Biochemist: The surface this nanobody covers is a mostly helical face of a DUF4180 domain-containing protein from Bacteroidota, along with an adjoining loop and the N-terminal strand.

The target sequence is: MRIETHRIGQAKVAEIQAEGLVLTSVEDGLSLLGDLYYQGFDKIILHEENIAPEFFDLKTKLAGEVLQKFVQYRMPLAVVGDFSKYTSKSLRDFIYECNQGRQVNFVQELSSALKDL

The starting nanobody is: QVQLVETGGGLVQPGGSLRLSCTASGFTIIDYNMRWVRQAPGKGLEWLSGIIGPIGLITYADSVKGRFTISRDNAKNTLYLQMNSLQPDDTAVYFCAAKPGLRITSSGTVTGPWYWGQGTQVTVSS

Folding the sequences together gives this model.
Amino acid sequence: MRIETHRIGQAKVAEIQAEGLVLTSVEDGLSLLGDLYYQGFDKIILHEENIAPEFFDLKTKLAGEVLQKFVQYRMPLAVVGDFSKYTSKSLRDFIYECNQGRQVNFVQELSSALKDL
Amino acid sequence: QVQLVETGGGLVQPGGSLRLSCTASGFTIIDYNMRWVRQAPGKGLEWLSGIIGPIGLITYADSVKGRFTISRDNAKNTLYLQMNSLQPDDTAVYFCAAKPGLRITSSGTVTGPWYWGQGTQVTVSS
């Protein structure tokens, strides 16, 4: 796992780069949040390919539990990937609602994740 | 030089309580992601609870939520697991584990391995 640091004005943004899964559990999500929060990052970017599929199954509660903590610590999260492949109505509605704000965003391009600062 | 030593295991009756301790040497536990893990006879490893770095985010597995409490004493460099309402299927070897938090250096991103204690036996039997 590597952290690419993007500096956008005064903001310090962490992009997670990895060959495999880095978010597979609530503990994984909270470890990333805690470590990067402590180091003064203002936003975290994950790639969809680095996230366990269970995150995108809302019945597992993995997304809900992880994202609740990101909101609590006011750490914006962007997930970069192709979300058109998901057919669940509840997931599509969840993504749409998240994208109405700036706290949790699902975007197709890294540039969109960096722009929403 | 990194070392973790678990203590406080033993034999206890169903419904009883135990407190496990994990004393660390060679590092400062506040800077590490700390966890408790168990292995029941003939079973794989089961993650139980963790405390995340200096900010101290706490998590629990659903199987132990409400019965087990993780804590740490940074002055004593010691992690604790208070186990209440113990049942026979809590019988296992209990391990403490530690991983340094992510660090970003001029040469890149640095992460360490998980360090493990030798474990302490907990047996719940009537």

Structural biologist: Every structure and outcome we discuss is computed, and none rests on a binding measurement. Numbering runs sequentially along each chain and follows no antibody scheme. Each mutant is compared with the reference, the best design so far.

Biochemist: What do I104K and T109F do together in CDR3?

Structural biologist: They are predicted to impair binding. Binder I104 lies against target I3 and F41, while T109 touches target R2 and I3 and hydrogen-bonds to the I3 backbone. The mutant cannot be placed reliably. A charge beside hydrophobic residues or the lost hydroxyl could be responsible.

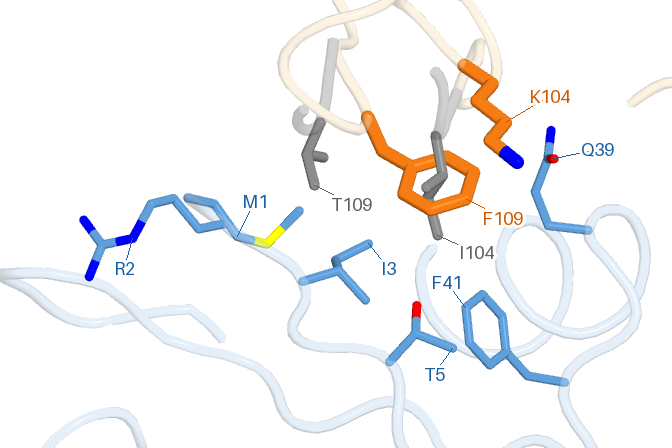
I104K and T109F near target R2, I3, Q39 and F41, with old side chains gray, new ones orange and target residues blue. These views use one predicted model apiece and draw its polar contacts as dashes; the text follows the consensus of the predictions, so the two can differ.

Biochemist: How about L57V in CDR2 with R103H in CDR3?

Structural biologist: That mutant comes out far behind in the prediction, and its position on the target is uncertain. L57 normally rests on target L33 and Y73, which a shorter valine may not reach. R103 only grazes target Q39, but either edit could be at fault.

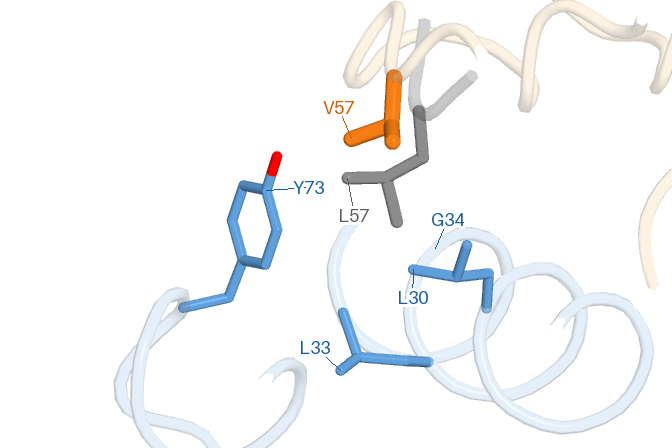
L57V beside target L30, L33, G34 and Y73.

Biochemist: And R103D alone?

Structural biologist: It is a much poorer predicted binder, with no dependable binding arrangement. The arginine's faint contact with target Q39 does not explain so large a loss. Charge may matter, since target D35 lies near this loop.

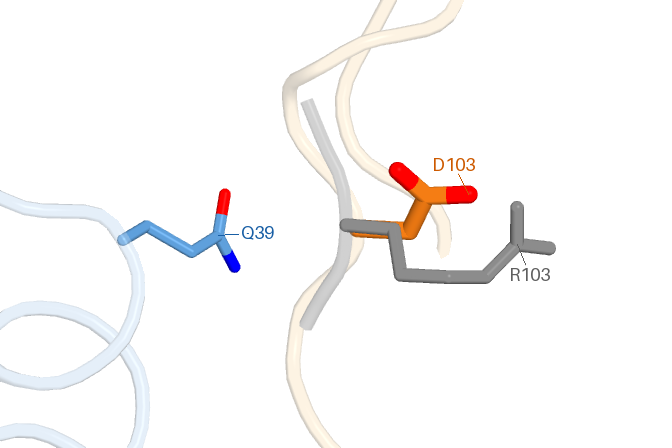
R103D next to target Q39.

Biochemist: What happens with L57N?

Structural biologist: It is expected to reduce affinity sharply, and the complex becomes uncertain. Asparagine is about leucine's size but polar, so I infer that target L33 and Y73 need a hydrophobic partner.

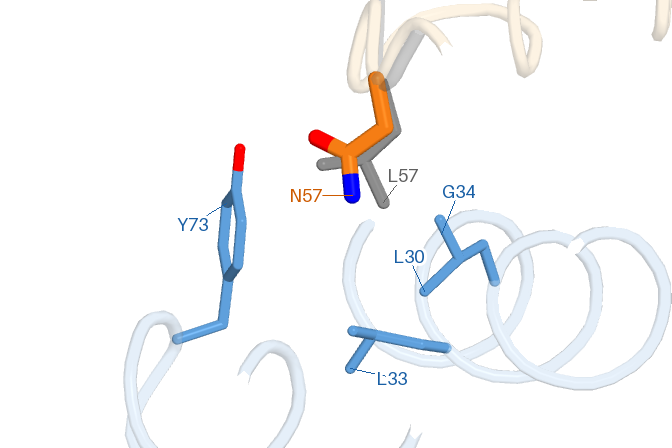
L57N, laid onto the earlier design's pose, near target L30, L33, G34 and Y73.

Biochemist: What about G101I in CDR3?

Structural biologist: This one is predicted to bind better and becomes the reference. Glycine hardly reaches target D35, whereas isoleucine sits against both D35 and Y38. The added side chain probably fills space that was empty.

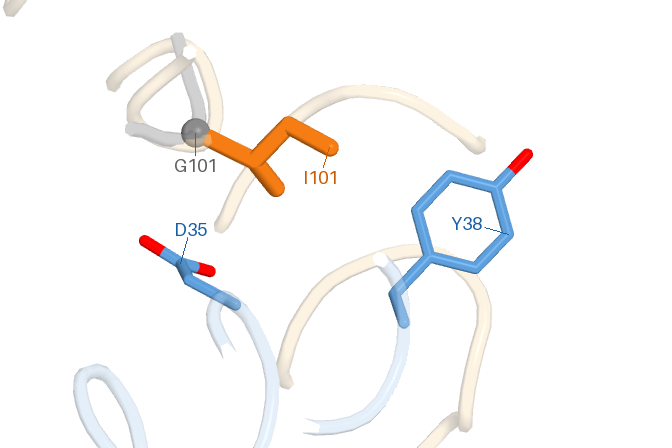
G101I with target D35 and Y38.

Biochemist: How does I104V fare?

Structural biologist: It comes out ahead in the prediction and is carried forward. Valine keeps the contacts with target I3 and F41 and the backbone hydrogen bond to Q39. The smaller side chain may fit more comfortably, though the unchanged contacts give no explanation.

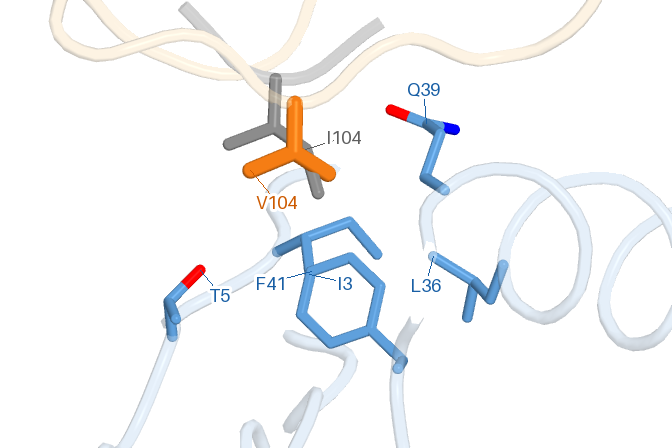
I104V among target I3, L36, Q39 and F41.

Biochemist: Suppose I101L is paired with T109V?

Structural biologist: The pair is predicted to impair binding severely, leaving no trustworthy placement. Leucine branches differently from the isoleucine that meets target D35 and Y38. Valine mimics threonine's shape but has no hydroxyl to offer the target's I3 backbone. The two effects cannot be separated.

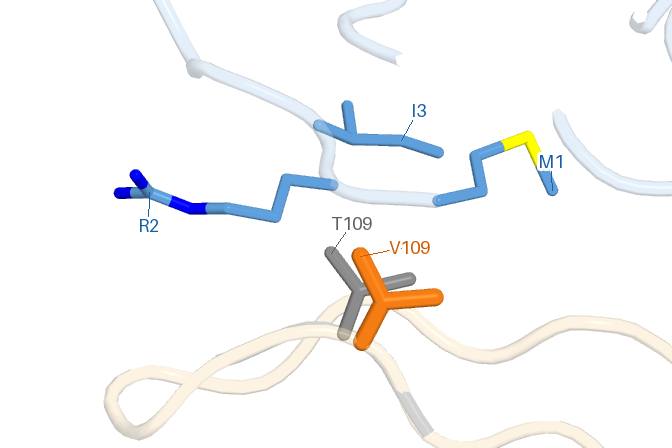
T109V beside target M1, R2 and I3.

Biochemist: And I52W in CDR2 with V104I?

Structural biologist: That is a far poorer predicted binder. Position 52 trades target S31 for E27 and L30, while 104 keeps its partners. Elsewhere, binder L102 loses target M1, and T109 loses target R2. The bulky tryptophan may shift the nanobody, but V104I also undoes a favorable edit.

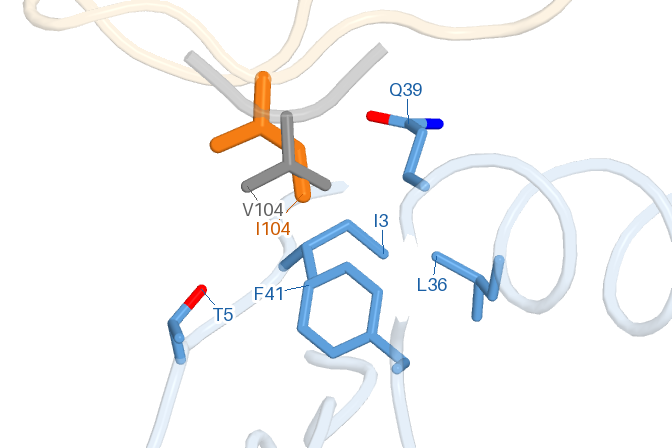
V104I near target I3, L36, Q39 and F41.

Biochemist: What comes of I52T with I55L, both in CDR2?

Structural biologist: Together they are expected to enhance affinity, and both enter the reference. Position 52 moves from target S31 to L30. Position 55, which in the outgoing reference touches only target G34, now also reaches Y37 and Y73, and binder T59 picks up target V26. The loop seems to sit better along the helix, though neither edit can take sole credit.

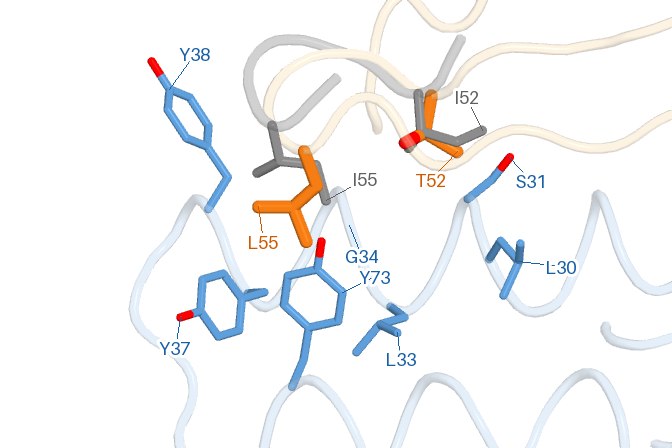
I52T and I55L with target L30, S31, G34, Y37 and Y73.

Biochemist: Back in CDR3, what about I101L with L102W?

Structural biologist: The mutant falls far behind in the prediction, and its binding geometry is unresolved. L102 nestles against target I3 and D35, with backbone hydrogen bonds to D35 and Q39, and tryptophan may be too large there. However, I101L, facing target D35 and Y38, now appears in two large losses and could contribute.

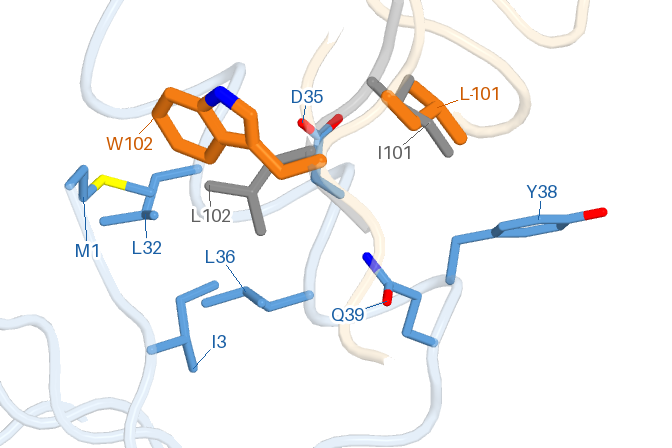
I101L and L102W beside target I3, D35, Y38 and Q39.

Biochemist: How do D31L in CDR1 and T109R do?

Structural biologist: That combination is predicted to bind worse. Leucine turns a glancing contact with target Y38 into a fuller one, but arginine gives up threonine's hold on target R2 and I3, hydrogen bond included, and finds no lasting partner. That loss probably outweighs any gain at 31, perhaps with repulsion from R2.

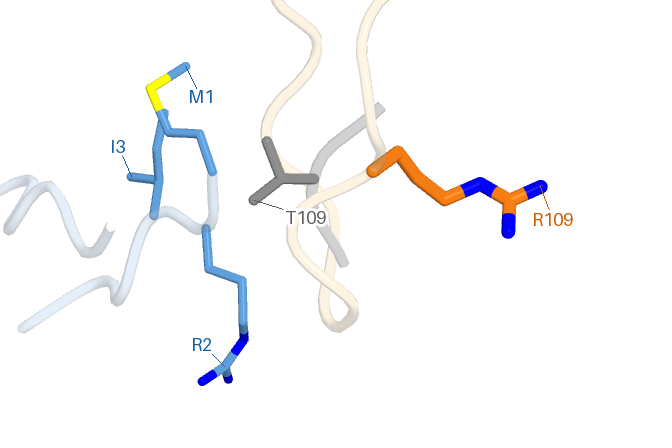
T109R near target M1, R2 and I3.

Biochemist: What does R35D do in CDR1?

Structural biologist: It is expected to reduce affinity greatly. Binder R35 forms a salt bridge with target E27, while aspartate makes no stable contact, and binder T59 also slips off target V26. The charge reversal likely turns attraction into repulsion.

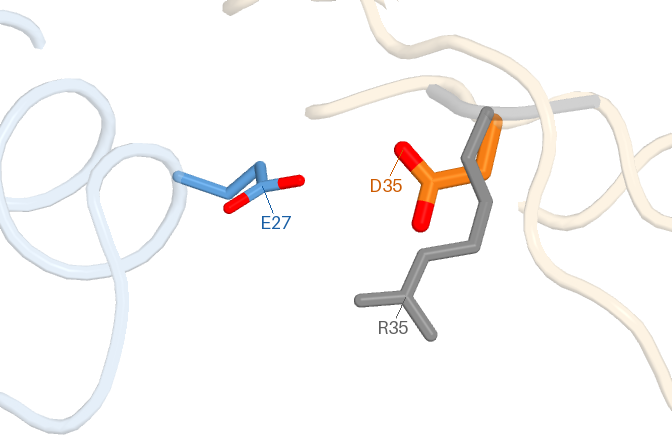
R35D opposite target E27.

Biochemist: And P54D with T59K in CDR2?

Structural biologist: They give a better predicted binder, which becomes the reference. Lysine keeps target V26, gives up L30 and forms a salt bridge with E65. Aspartate lies against target Y38 as proline did, and Y38 gains contact with binder L55 while losing I101. The salt bridge is a plausible cause, but neither edit is seen alone.

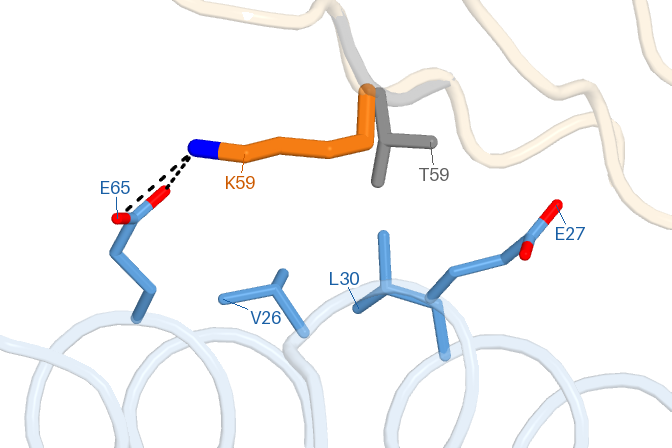
T59K with target V26, E27, L30 and E65.

Biochemist: What about T52W by itself?

Structural biologist: It is predicted to bind much worse, with no convincing way to sit on the target. Threonine fits against target L30, and isoleucine is also accommodated here. Both tryptophan mutants fare badly, which suggests limited room.

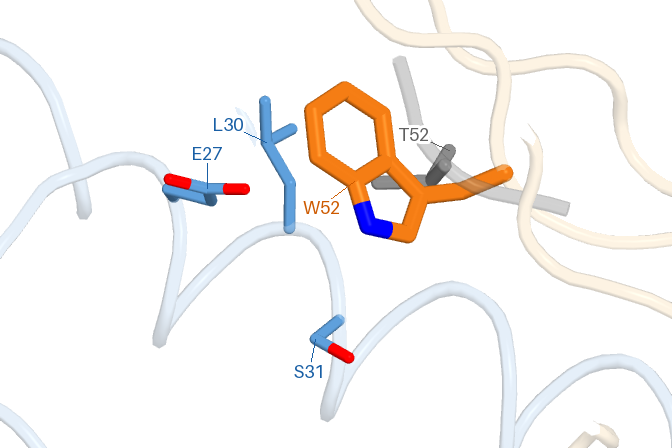
T52W beside target E27, L30 and S31.

Biochemist: How does L55M compare?

Structural biologist: It comes out behind in the prediction. Methionine touches the same target residues as leucine, G34, Y37, Y38 and Y73, so the contacts do not account for it. Its more flexible chain may cost more to hold still.

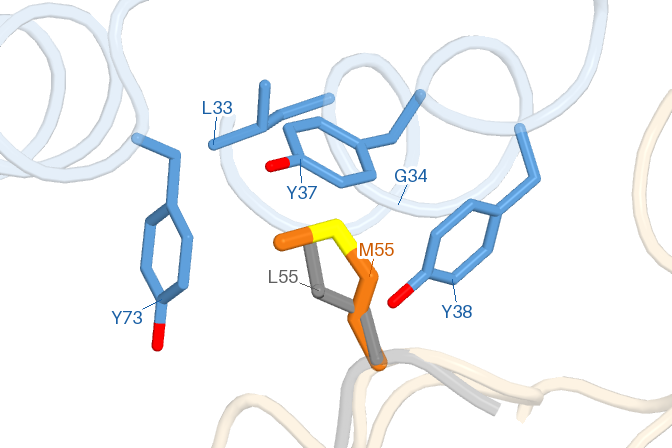
L55M among target G34, Y37, Y38 and Y73.

Biochemist: And V104P?

Structural biologist: It is predicted to impair binding substantially. Proline still meets target I3 and F41, but the backbone hydrogen bond to Q39 disappears. Proline has no amide hydrogen to donate and constrains the loop, and either could explain the loss.

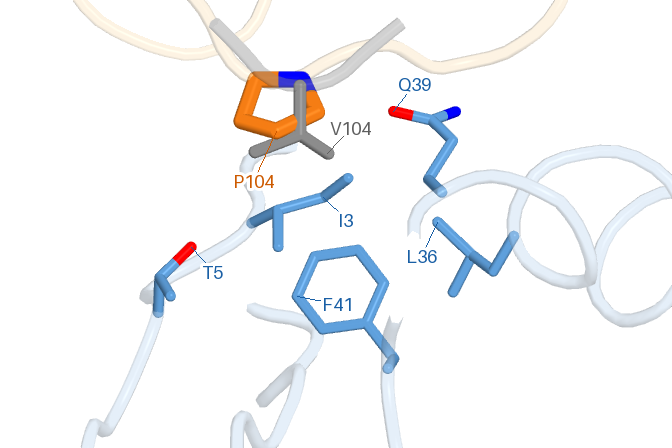
V104P near target I3, Q39 and F41.

Biochemist: What is the effect of R103G?

Structural biologist: It makes a far poorer predicted binder whose placement is unclear. Again, the light touch on target Q39 cannot explain it. Histidine, aspartate and glycine all lack arginine's length and firm positive charge, so R103 may support the loop's shape or electrostatics.

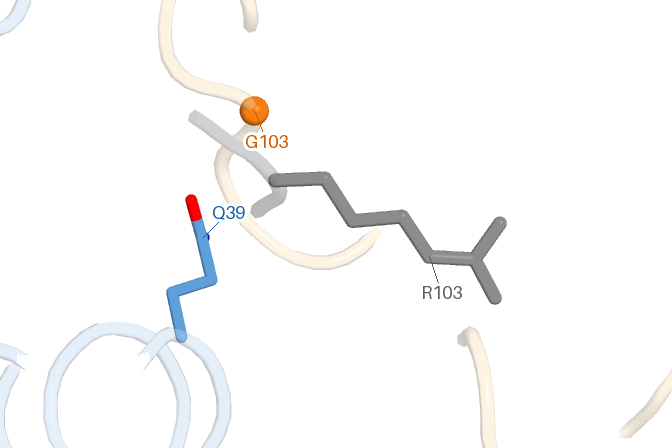
R103G next to target Q39.

Biochemist: Which design ranks highest overall?

Structural biologist: The one carrying I52T, P54D, I55L, T59K, G101I and I104V. It is predicted to bind far better than the start, and its interface is modelled with confidence.

Its sequence is: QVQLVETGGGLVQPGGSLRLSCTASGFTIIDYNMRWVRQAPGKGLEWLSGITGDLGLIKYADSVKGRFTISRDNAKNTLYLQMNSLQPDDTAVYFCAAKPILRVTSSGTVTGPWYWGQGTQVTVSS

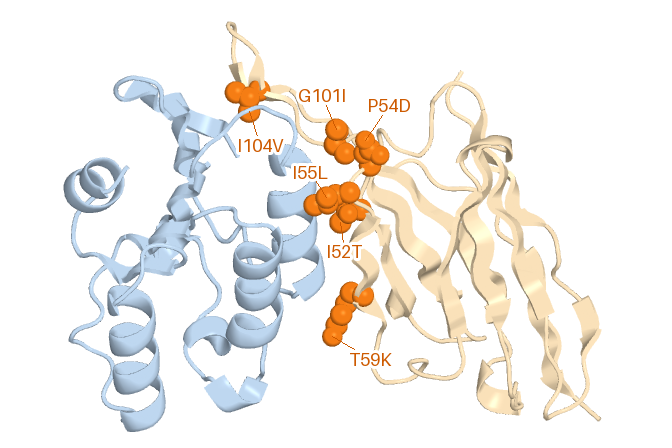
The whole final complex, with the target pale blue, the binder pale orange and side chains that differ from the start as orange spheres.

Biochemist: So what does this target want from a binder?

Structural biologist: The predictions favor a hydrophobic center flanked by polar anchors. In CDR2, leucines at 55 and 57 cover the target's helical patch around L33, G34 and Y73, with a compact threonine at 52 against target L30 and aspartate accepted at 54. Positive side chains at binder 35 and 59 pair with target E27 and E65. Binder N33 and W47, never varied, hydrogen-bond to target D35 and E27 respectively.

In CDR3, they favor isoleucine at 101, leucine at 102 and valine at 104, with the backbone free to hydrogen-bond to target D35 and Q39. They also favor keeping R103 despite its slight contact, and T109 against the target's strand, although T109, like L102, changes only alongside other edits. They disfavor bulk at 52, methionine at 55, a polar residue at 57, an acid at 35 and proline at 104.